Engineer: The target is a UspA domain-containing protein from Betaproteobacteria.

Target sequence: MKILVAVDGSKFSLHAVKYAAKLVAGLQSGPHSITLICVHDDTGLNHAKSFVGKAAVADYLREVCEKELKPARKLLEAAGIRHDMVERTGHVAKEILDCAGKGKFDLVVLGSKGRGAIADLLIGSVAQRVLAAARQPVLLVK

Starting minibinder: MSREQIEHKKRQLRGIRRVAKRQLRERIARLESGEETAPEGPGAAIAAARARIVLVDIAVELMIKALDQ

Structure prediction before any mutation:
């Protein structure tokens, strides 16, 4: 089973990684793997790219992604779970959906909310968009 | 944009400012040490890089203030 898990540095995304690890640990022996995806929304950063330089923006986004992936990677390493990581830049839901389709993932796992969570919403905008368009089963983890 | 999305964008802009200024300061150090050369000479390149640091601060502050609209 190939599982795609979205990570954005929030507690919700880390809970999603923990739950995906638990699922994999409960499966019978076989080729199971987790791919961690970290997407940086660079929309609205065109002025910053123009003024401070594309390199500084790219380096910042890479630095953030490395920090966000680190606790998830350590969790999966400690659990002995086969995994890899992908980094994308762009619209968050679109990049998750594209990766899920092209990588032929069997399951997409998300936190129910992300960093931009609105306290009143049960399900964040990225989760809603992925649910609406994914061809795979989607698991939302609270 | 939600309030949380605005605050996230502000954090991005502040982080980008930090990285840009760090890269400029590192370039100034290389120009001062002679590790890097510039066709206009190191003095002029250093002055331009210092001016750029000030402009980065101003531009990012203006972008942050625009998010409060």
């Amino acid at each position: 089973m190939k599982i795609l898990v979205a990570v954005d540095g929030s507690k919700f995304s880390l809970h999603a990684v923990k739950y995906a690890a638990k699922l994999v640990a409960g499966l019978q022996s076989g080729p199971h793997s987790i791919t961690l995806i970290c997407v940086h929304d660079d929309t609205g950063l065109n002025h910053a790219k123009s003024f401070v330089g594309k390199a500084a923006v790219a380096d910042y986004l890479r630095e953030v992604c490395e920090k966000e992936l680190k606790p998830a990677r350590k969790l999966l390493e400690a659990a002995g779970i086969r995994h890899d990581m992908v980094e994308r830049t762009g619209h968050v839901a679109k990049e998750i959906l594209d990766c899920a389709g092209k990588g032929k993932f069997d399951l997409v796992v998300l936190g129910s909310k992300g960093r931009g969570a609105i306290a009143d919403l049960l399900i964040g905008s990225v989760a809603q968009r992925v649910l609406a368009a994914a061809r795979q089963p989607v698991l939302l983890v609270k | 944009m939600s309030r949380e999305q605005i605050e996230h964008k502000k954090r991005q802009l502040r982080g980008i400012r930090r990285v840009a200024k760090r890269q400029l300061r590192e370039r100034i150090a290389r120009l001062e040490s002679g590790e890097e050369t510039a066709p206009e000479g190191p003095g002029a390149a250093i002055a331009a890089a210092r001016a750029r640091i000030v402009l980065v601060d101003i531009a990012v502050e203006l972008m942050i203030k625009a998010l409060d609209q």

Analyst: All structures and binding effects discussed here are computed, not measured.

Engineer: The first step is Gly15→Asn + Ala20→Tyr + Arg22→Trp, in the binder's first helix. Gly15 grazes target Tyr60, Ala20 grazes target Val52 and Ala56, and Arg22 forms a salt bridge with target Glu63.

Analyst: Predicted binding is sharply reduced, and no reliable complex emerges. Added bulk and the missing charge pair are plausible causes, but the mutations cannot be judged separately.

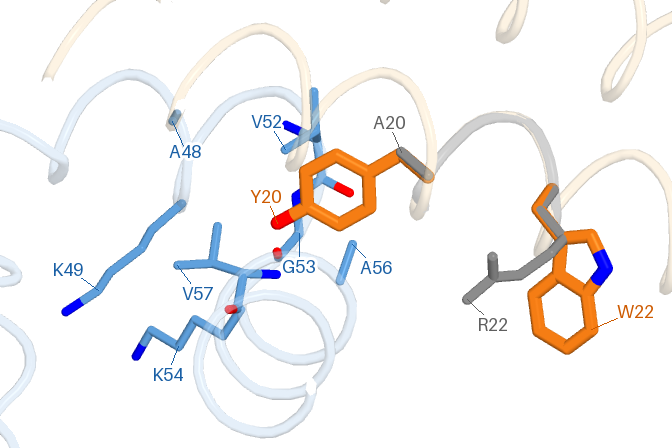
Ala20→Tyr and Arg22→Trp overlaid on the earlier pose near target Val52 and Ala56, with old side chains gray, new ones orange and target residues blue. Only one of the repeated predictions is pictured each time, with dashes for its possible hydrogen bonds; some don't hold up in repeat predictions, and the text doesn't count them.

Engineer: What about His8→Gln + Ile16→Trp + Arg22→Glu? His8 brushes target Arg115, Ile16 nestles against target Leu45, Val57 and Tyr60, and Arg22 pairs with target Glu63.

Analyst: This is predicted to bind far worse, with no dependable pose. Tryptophan may overfill the hydrophobic patch, and glutamate may repel target Glu63.

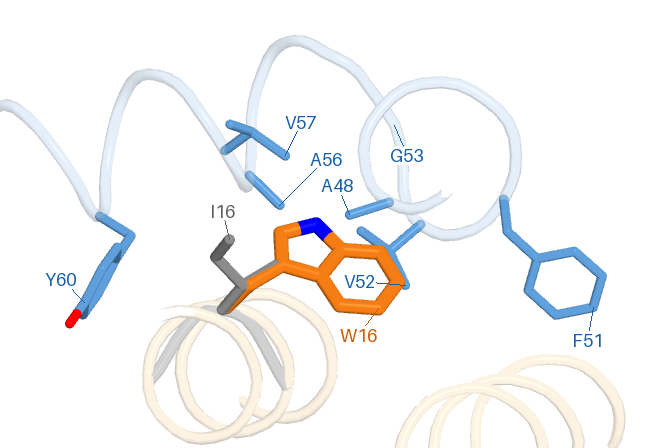
Ile16→Trp overlaid on the earlier pose near target Val57 and Tyr60.

Engineer: And Ile16→Thr alone, at that same patch?

Analyst: It is predicted to be severely damaging, and the binder's placement becomes uncertain. Threonine is smaller and more polar, so the patch probably needs isoleucine's hydrocarbon surface. The starting design remains the template, our running best.

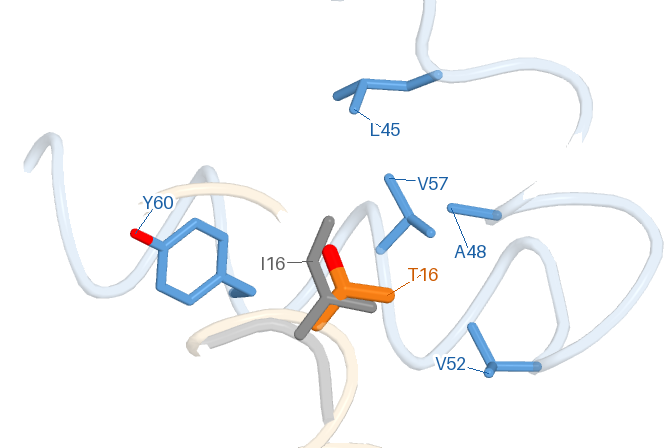
Ile16→Thr overlaid on the earlier pose near target Leu45, Val57 and Tyr60.

Engineer: Next is Gln23→Glu. Gln23 touches target Ala56 and hydrogen-bonds to target Asp59.

Analyst: Predicted binding is essentially unchanged, so the template stays. Glu23 lies against target Asp59 despite their like charges, and binder Lys9 loses its hydrogen bond to the target's Thr43 backbone. The contacts don't explain why this costs so little.

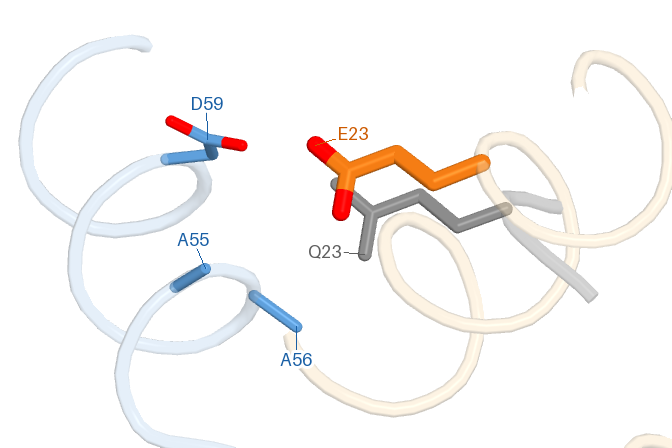
Gln23→Glu beside target Ala56 and Asp59.

Engineer: How does Arg18→Lys fare? Arg18 only skims target Tyr60 and Glu63.

Analyst: Predicted affinity is higher, and this becomes the template. Lys18 makes no lasting contact with the target, so the reason is unclear.

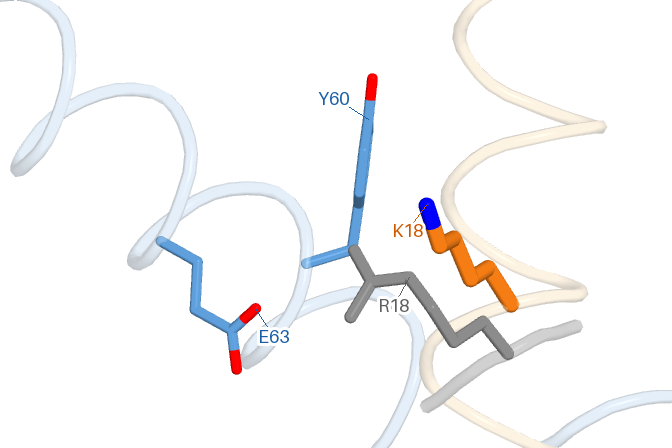
Arg18→Lys near target Tyr60 and Glu63.

Engineer: Then Val19→Phe, where valine rests against target Tyr60?

Analyst: That is predicted to be advantageous and is carried forward. Phe19 spans target Ala56, Asp59, Tyr60 and Glu63, probably covering helix surface that valine cannot reach. Binder Arg3 and Glu4 gain contacts with target Ile118 and Ser125, respectively, while binder Gln12, Ile16 and Gln23 lose some of theirs.

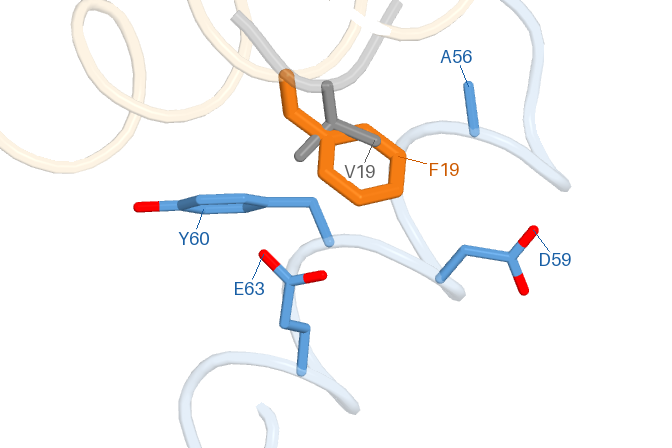
Val19→Phe against target Ala56, Asp59, Tyr60 and Glu63.

Engineer: Consider Lys9→Gly + Arg11→Phe + Ala20→Asn. Lys9 forms a salt bridge with target Asp41 and hydrogen-bonds to target Thr43. Arg11 lies against the like-charged target Arg115, and Ala20 meets target Val52.

Analyst: Predicted binding is greatly reduced, with no trustworthy arrangement of the chains. Glycine removes the side chain holding the target loop and may loosen the helix, though either other mutation could contribute.

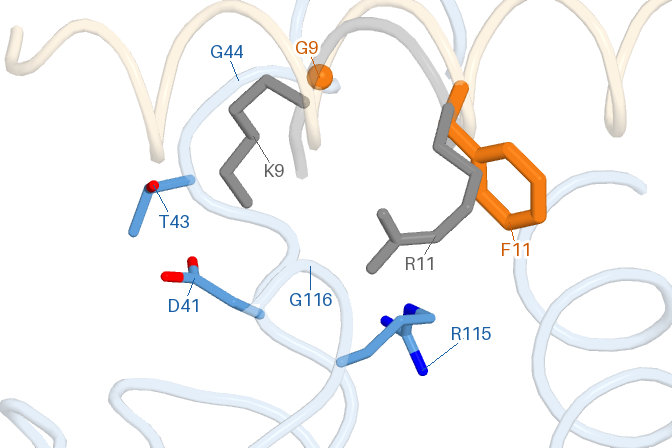
Lys9→Gly and Arg11→Phe near target Asp41, Thr43 and Arg115.

Engineer: What about His8→Tyr? In this template, His8 hydrogen-bonds to target Asp41.

Analyst: Predicted affinity is much lower. Tyr8 leans on target Arg115 without bonding to Asp41, and binder Arg11 loses contact with that arginine. Here the ring seems a poor trade for the hydrogen bond.

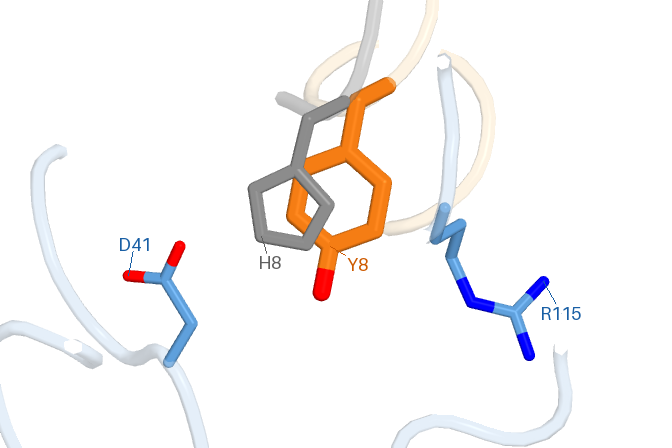
His8→Tyr near target Asp41 and Arg115.

Engineer: Next comes Gln23→Arg + Arg52→Phe. Gln23 now just brushes target Ala56 and Asp59. Arg52, in the binder's second helix, hydrogen-bonds to the target's Phe51 backbone.

Analyst: The pair is predicted to bind better, and both join the template. Arg23 forms a salt bridge with target Asp59, and binder Phe52 rests against target Phe51. Opposite charges and aromatic packing could each help.

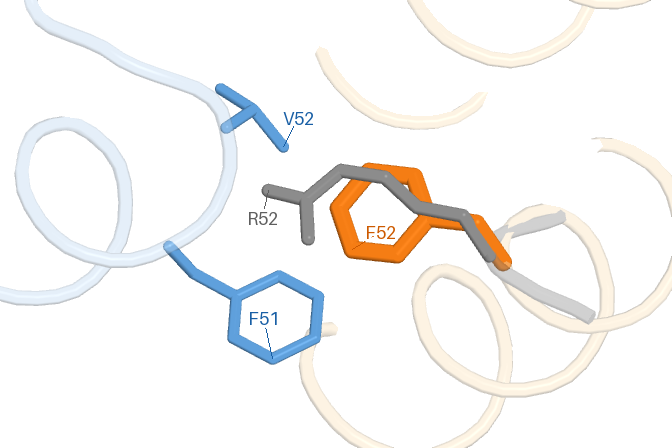
Arg52→Phe beside target Phe51 and Val52.

Engineer: And His8→Tyr + Lys9→Phe + Val56→Thr? His8 bonds to target Asp41, Lys9 to target Asp41 and Thr43, and Val56 touches target Phe51.

Analyst: Predicted binding is improved, and all three are kept. Tyr8 hydrogen-bonds to target His40 and the Asp41 backbone while touching Asp41 and Arg115. Phe9 covers target Asp41, Gly44 and Leu45, whereas Thr56 only skims target Phe51. Binder Gln12 gains a hydrogen bond to target Tyr60, and binder Glu4 loses its bonds to target Ser125.

Tyr8 alone was predicted to be damaging in an earlier template, so its value seems to depend on context. Phe9 may help it settle against the loop, but no variant isolates that effect.

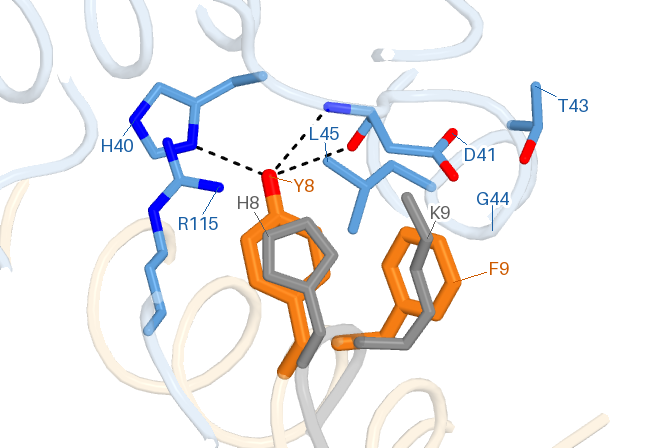
Lys9→Phe and His8→Tyr near target His40, Asp41, Leu45 and Arg115.

Engineer: What of Phe9→Arg + Leu13→Val? Both old residues touch target Leu45, and Phe9 also covers target Asp41 and Gly44.

Analyst: They are predicted to be strongly damaging. Arg9 forms a salt bridge with target Asp41 and hydrogen bonds to the loop, but Val13 hardly reaches target Leu45, and binder Gln12 shifts from target Tyr60 to Asp41. The polar contacts apparently cannot replace the hydrophobic cover on Leu45.

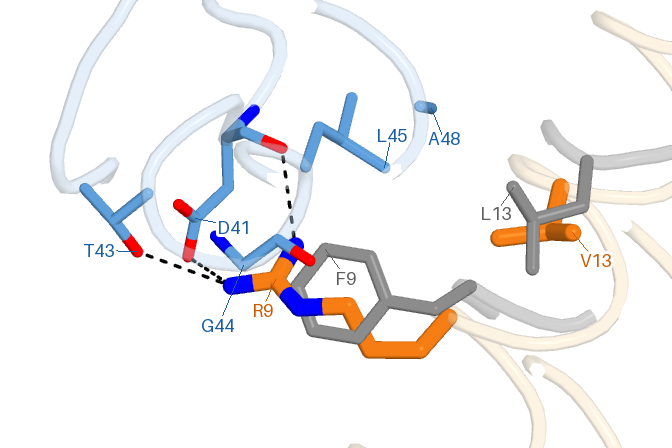
Phe9→Arg and Leu13→Val near target Asp41, Thr43 and Leu45.

Engineer: How about Phe52→Tyr, where the binder's ring meets target Phe51?

Analyst: It is predicted to be tolerated, without displacing the template. Tyr52 has no consistent target contact, which suggests this ring pairing is dispensable.

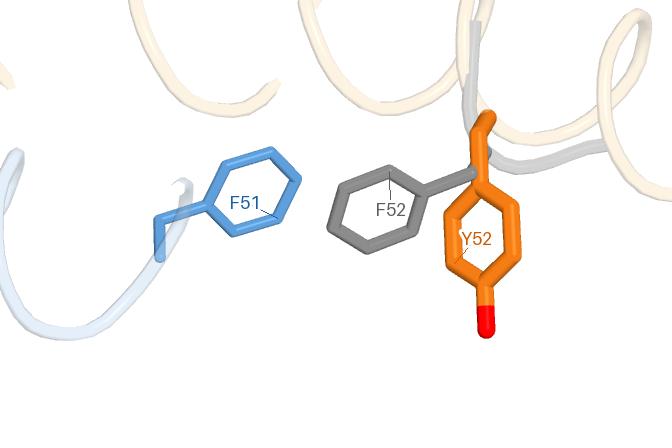
Phe52→Tyr near target Phe51.

Engineer: Then Tyr8→Leu + Arg23→Gln? Tyr8 engages target His40, Asp41 and Arg115, and Arg23 pairs with target Asp59.

Analyst: Predicted affinity drops steeply. Leu8 only grazes target Asp41, and Gln23 holds no stable contact. Binder Phe9 also loses target Leu45, and binder Gln12 loses target Tyr60. Giving up polar anchors at two distant sites probably loosens the helix's fit.

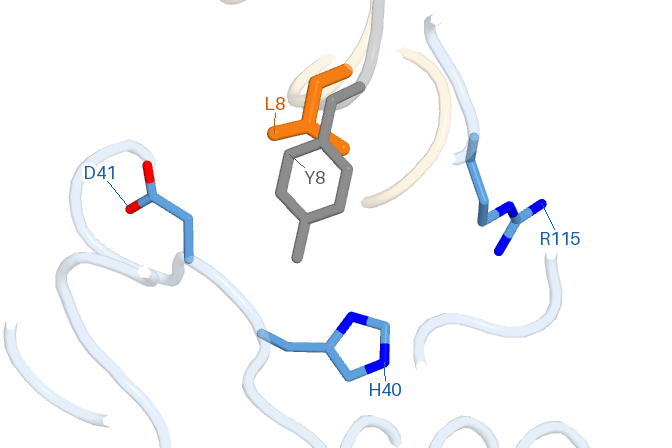
Tyr8→Leu near target His40, Asp41 and Arg115.

Engineer: Take Phe19→Lys + Leu55→Met. Phe19 spans target Ala56, Asp59, Tyr60 and Glu63, while Leu55 brushes target Phe51.

Analyst: This is predicted to bind much worse, with no credible pose. Lysine might seem suited to the nearby acids, but the earlier gain with phenylalanine suggests that broad packing matters here. Met55 could share the blame.

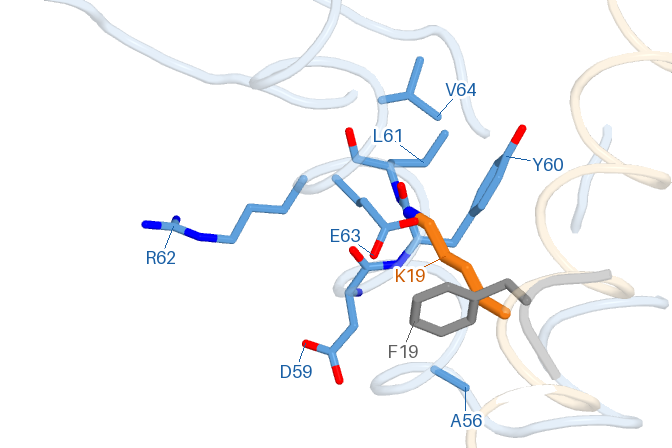
Phe19→Lys overlaid on the earlier pose near target Asp59, Tyr60 and Glu63.

Engineer: What about Glu4→Val + Ala59→Gln? Glu4 skims target Gly116, Ala117 and Ile118, and Ala59 touches target Phe51.

Analyst: Predicted binding is about unchanged, and the template stands. Val4 grazes target Arg115, while binder Gln59 and Thr56 both meet target Phe51. The mutated sites appear to have some latitude.

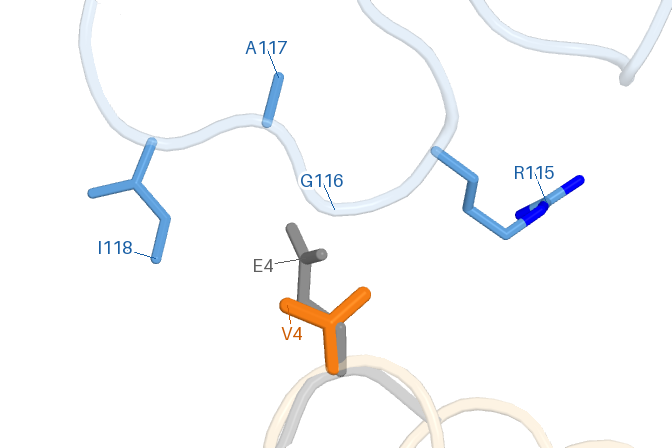
Glu4→Val near target Arg115, Gly116, Ala117 and Ile118.

Engineer: And Tyr8→Trp + Phe9→His + Phe52→His? Tyr8 bonds to target His40 and Asp41, Phe9 covers target Asp41, Gly44 and Leu45, and Phe52 meets target Phe51.

Analyst: Predicted binding is heavily reduced. Trp8 touches target His40 and Arg115 without tyrosine's hydrogen bonds. Both histidines keep the old contacts, and His9 adds a bond to the target's Gly44 backbone. Binder Arg11 again approaches target Arg115. Tyrosine's lost bonds, histidine's polarity and charge repulsion may all contribute.

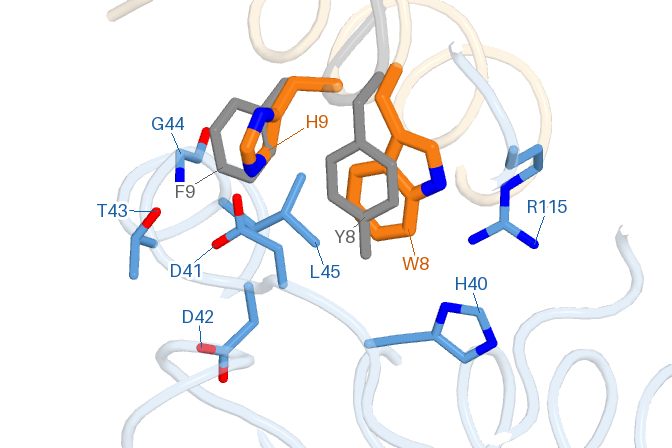
Phe9→His and Tyr8→Trp near target His40, Asp41, Gly44 and Arg115.

Engineer: Which design is best overall?

Analyst: The template carrying His8→Tyr + Lys9→Phe + Arg18→Lys + Val19→Phe + Gln23→Arg + Arg52→Phe + Val56→Thr. It is predicted to bind far better than the start, with a confidently modelled interface.

Final sequence: MSREQIEYFKRQLRGIRKFAKRRLRERIARLESGEETAPEGPGAAIAAARAFIVLTDIAVELMIKALDQ

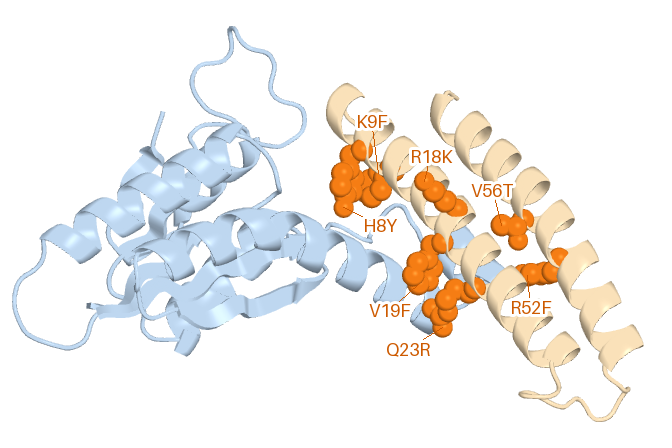
The whole final complex, with the target pale blue, the binder pale orange and side chains that differ from the start as orange spheres.

Engineer: So what does this target want from a binder?

Analyst: The predictions favor a hydrophobic stripe along the first helix. Binder Phe9, Leu13 and Ile16 cover target Leu45, with Ile16 also reaching Val57 and Tyr60, and binder Phe19 lies broadly across the target helix.

Polar contacts accompany that stripe. Binder Tyr8, alongside Phe9, bonds to target His40 and Asp41, and binder Gln12 bonds to target Tyr60. Binder Arg22 and Arg23 pair with target Glu63 and Asp59, though position 23 also tolerated an acid. The second helix meets target Phe51 through Phe52, Ala59 and Met63, and appears more forgiving at 52 and 59.

The clearest thing to avoid is a small polar residue at binder position 16. Evidence from combined mutations also argues against tryptophan there, lysine at 19, thinning the cover on target Leu45, or removing Tyr8's hydrogen bonds.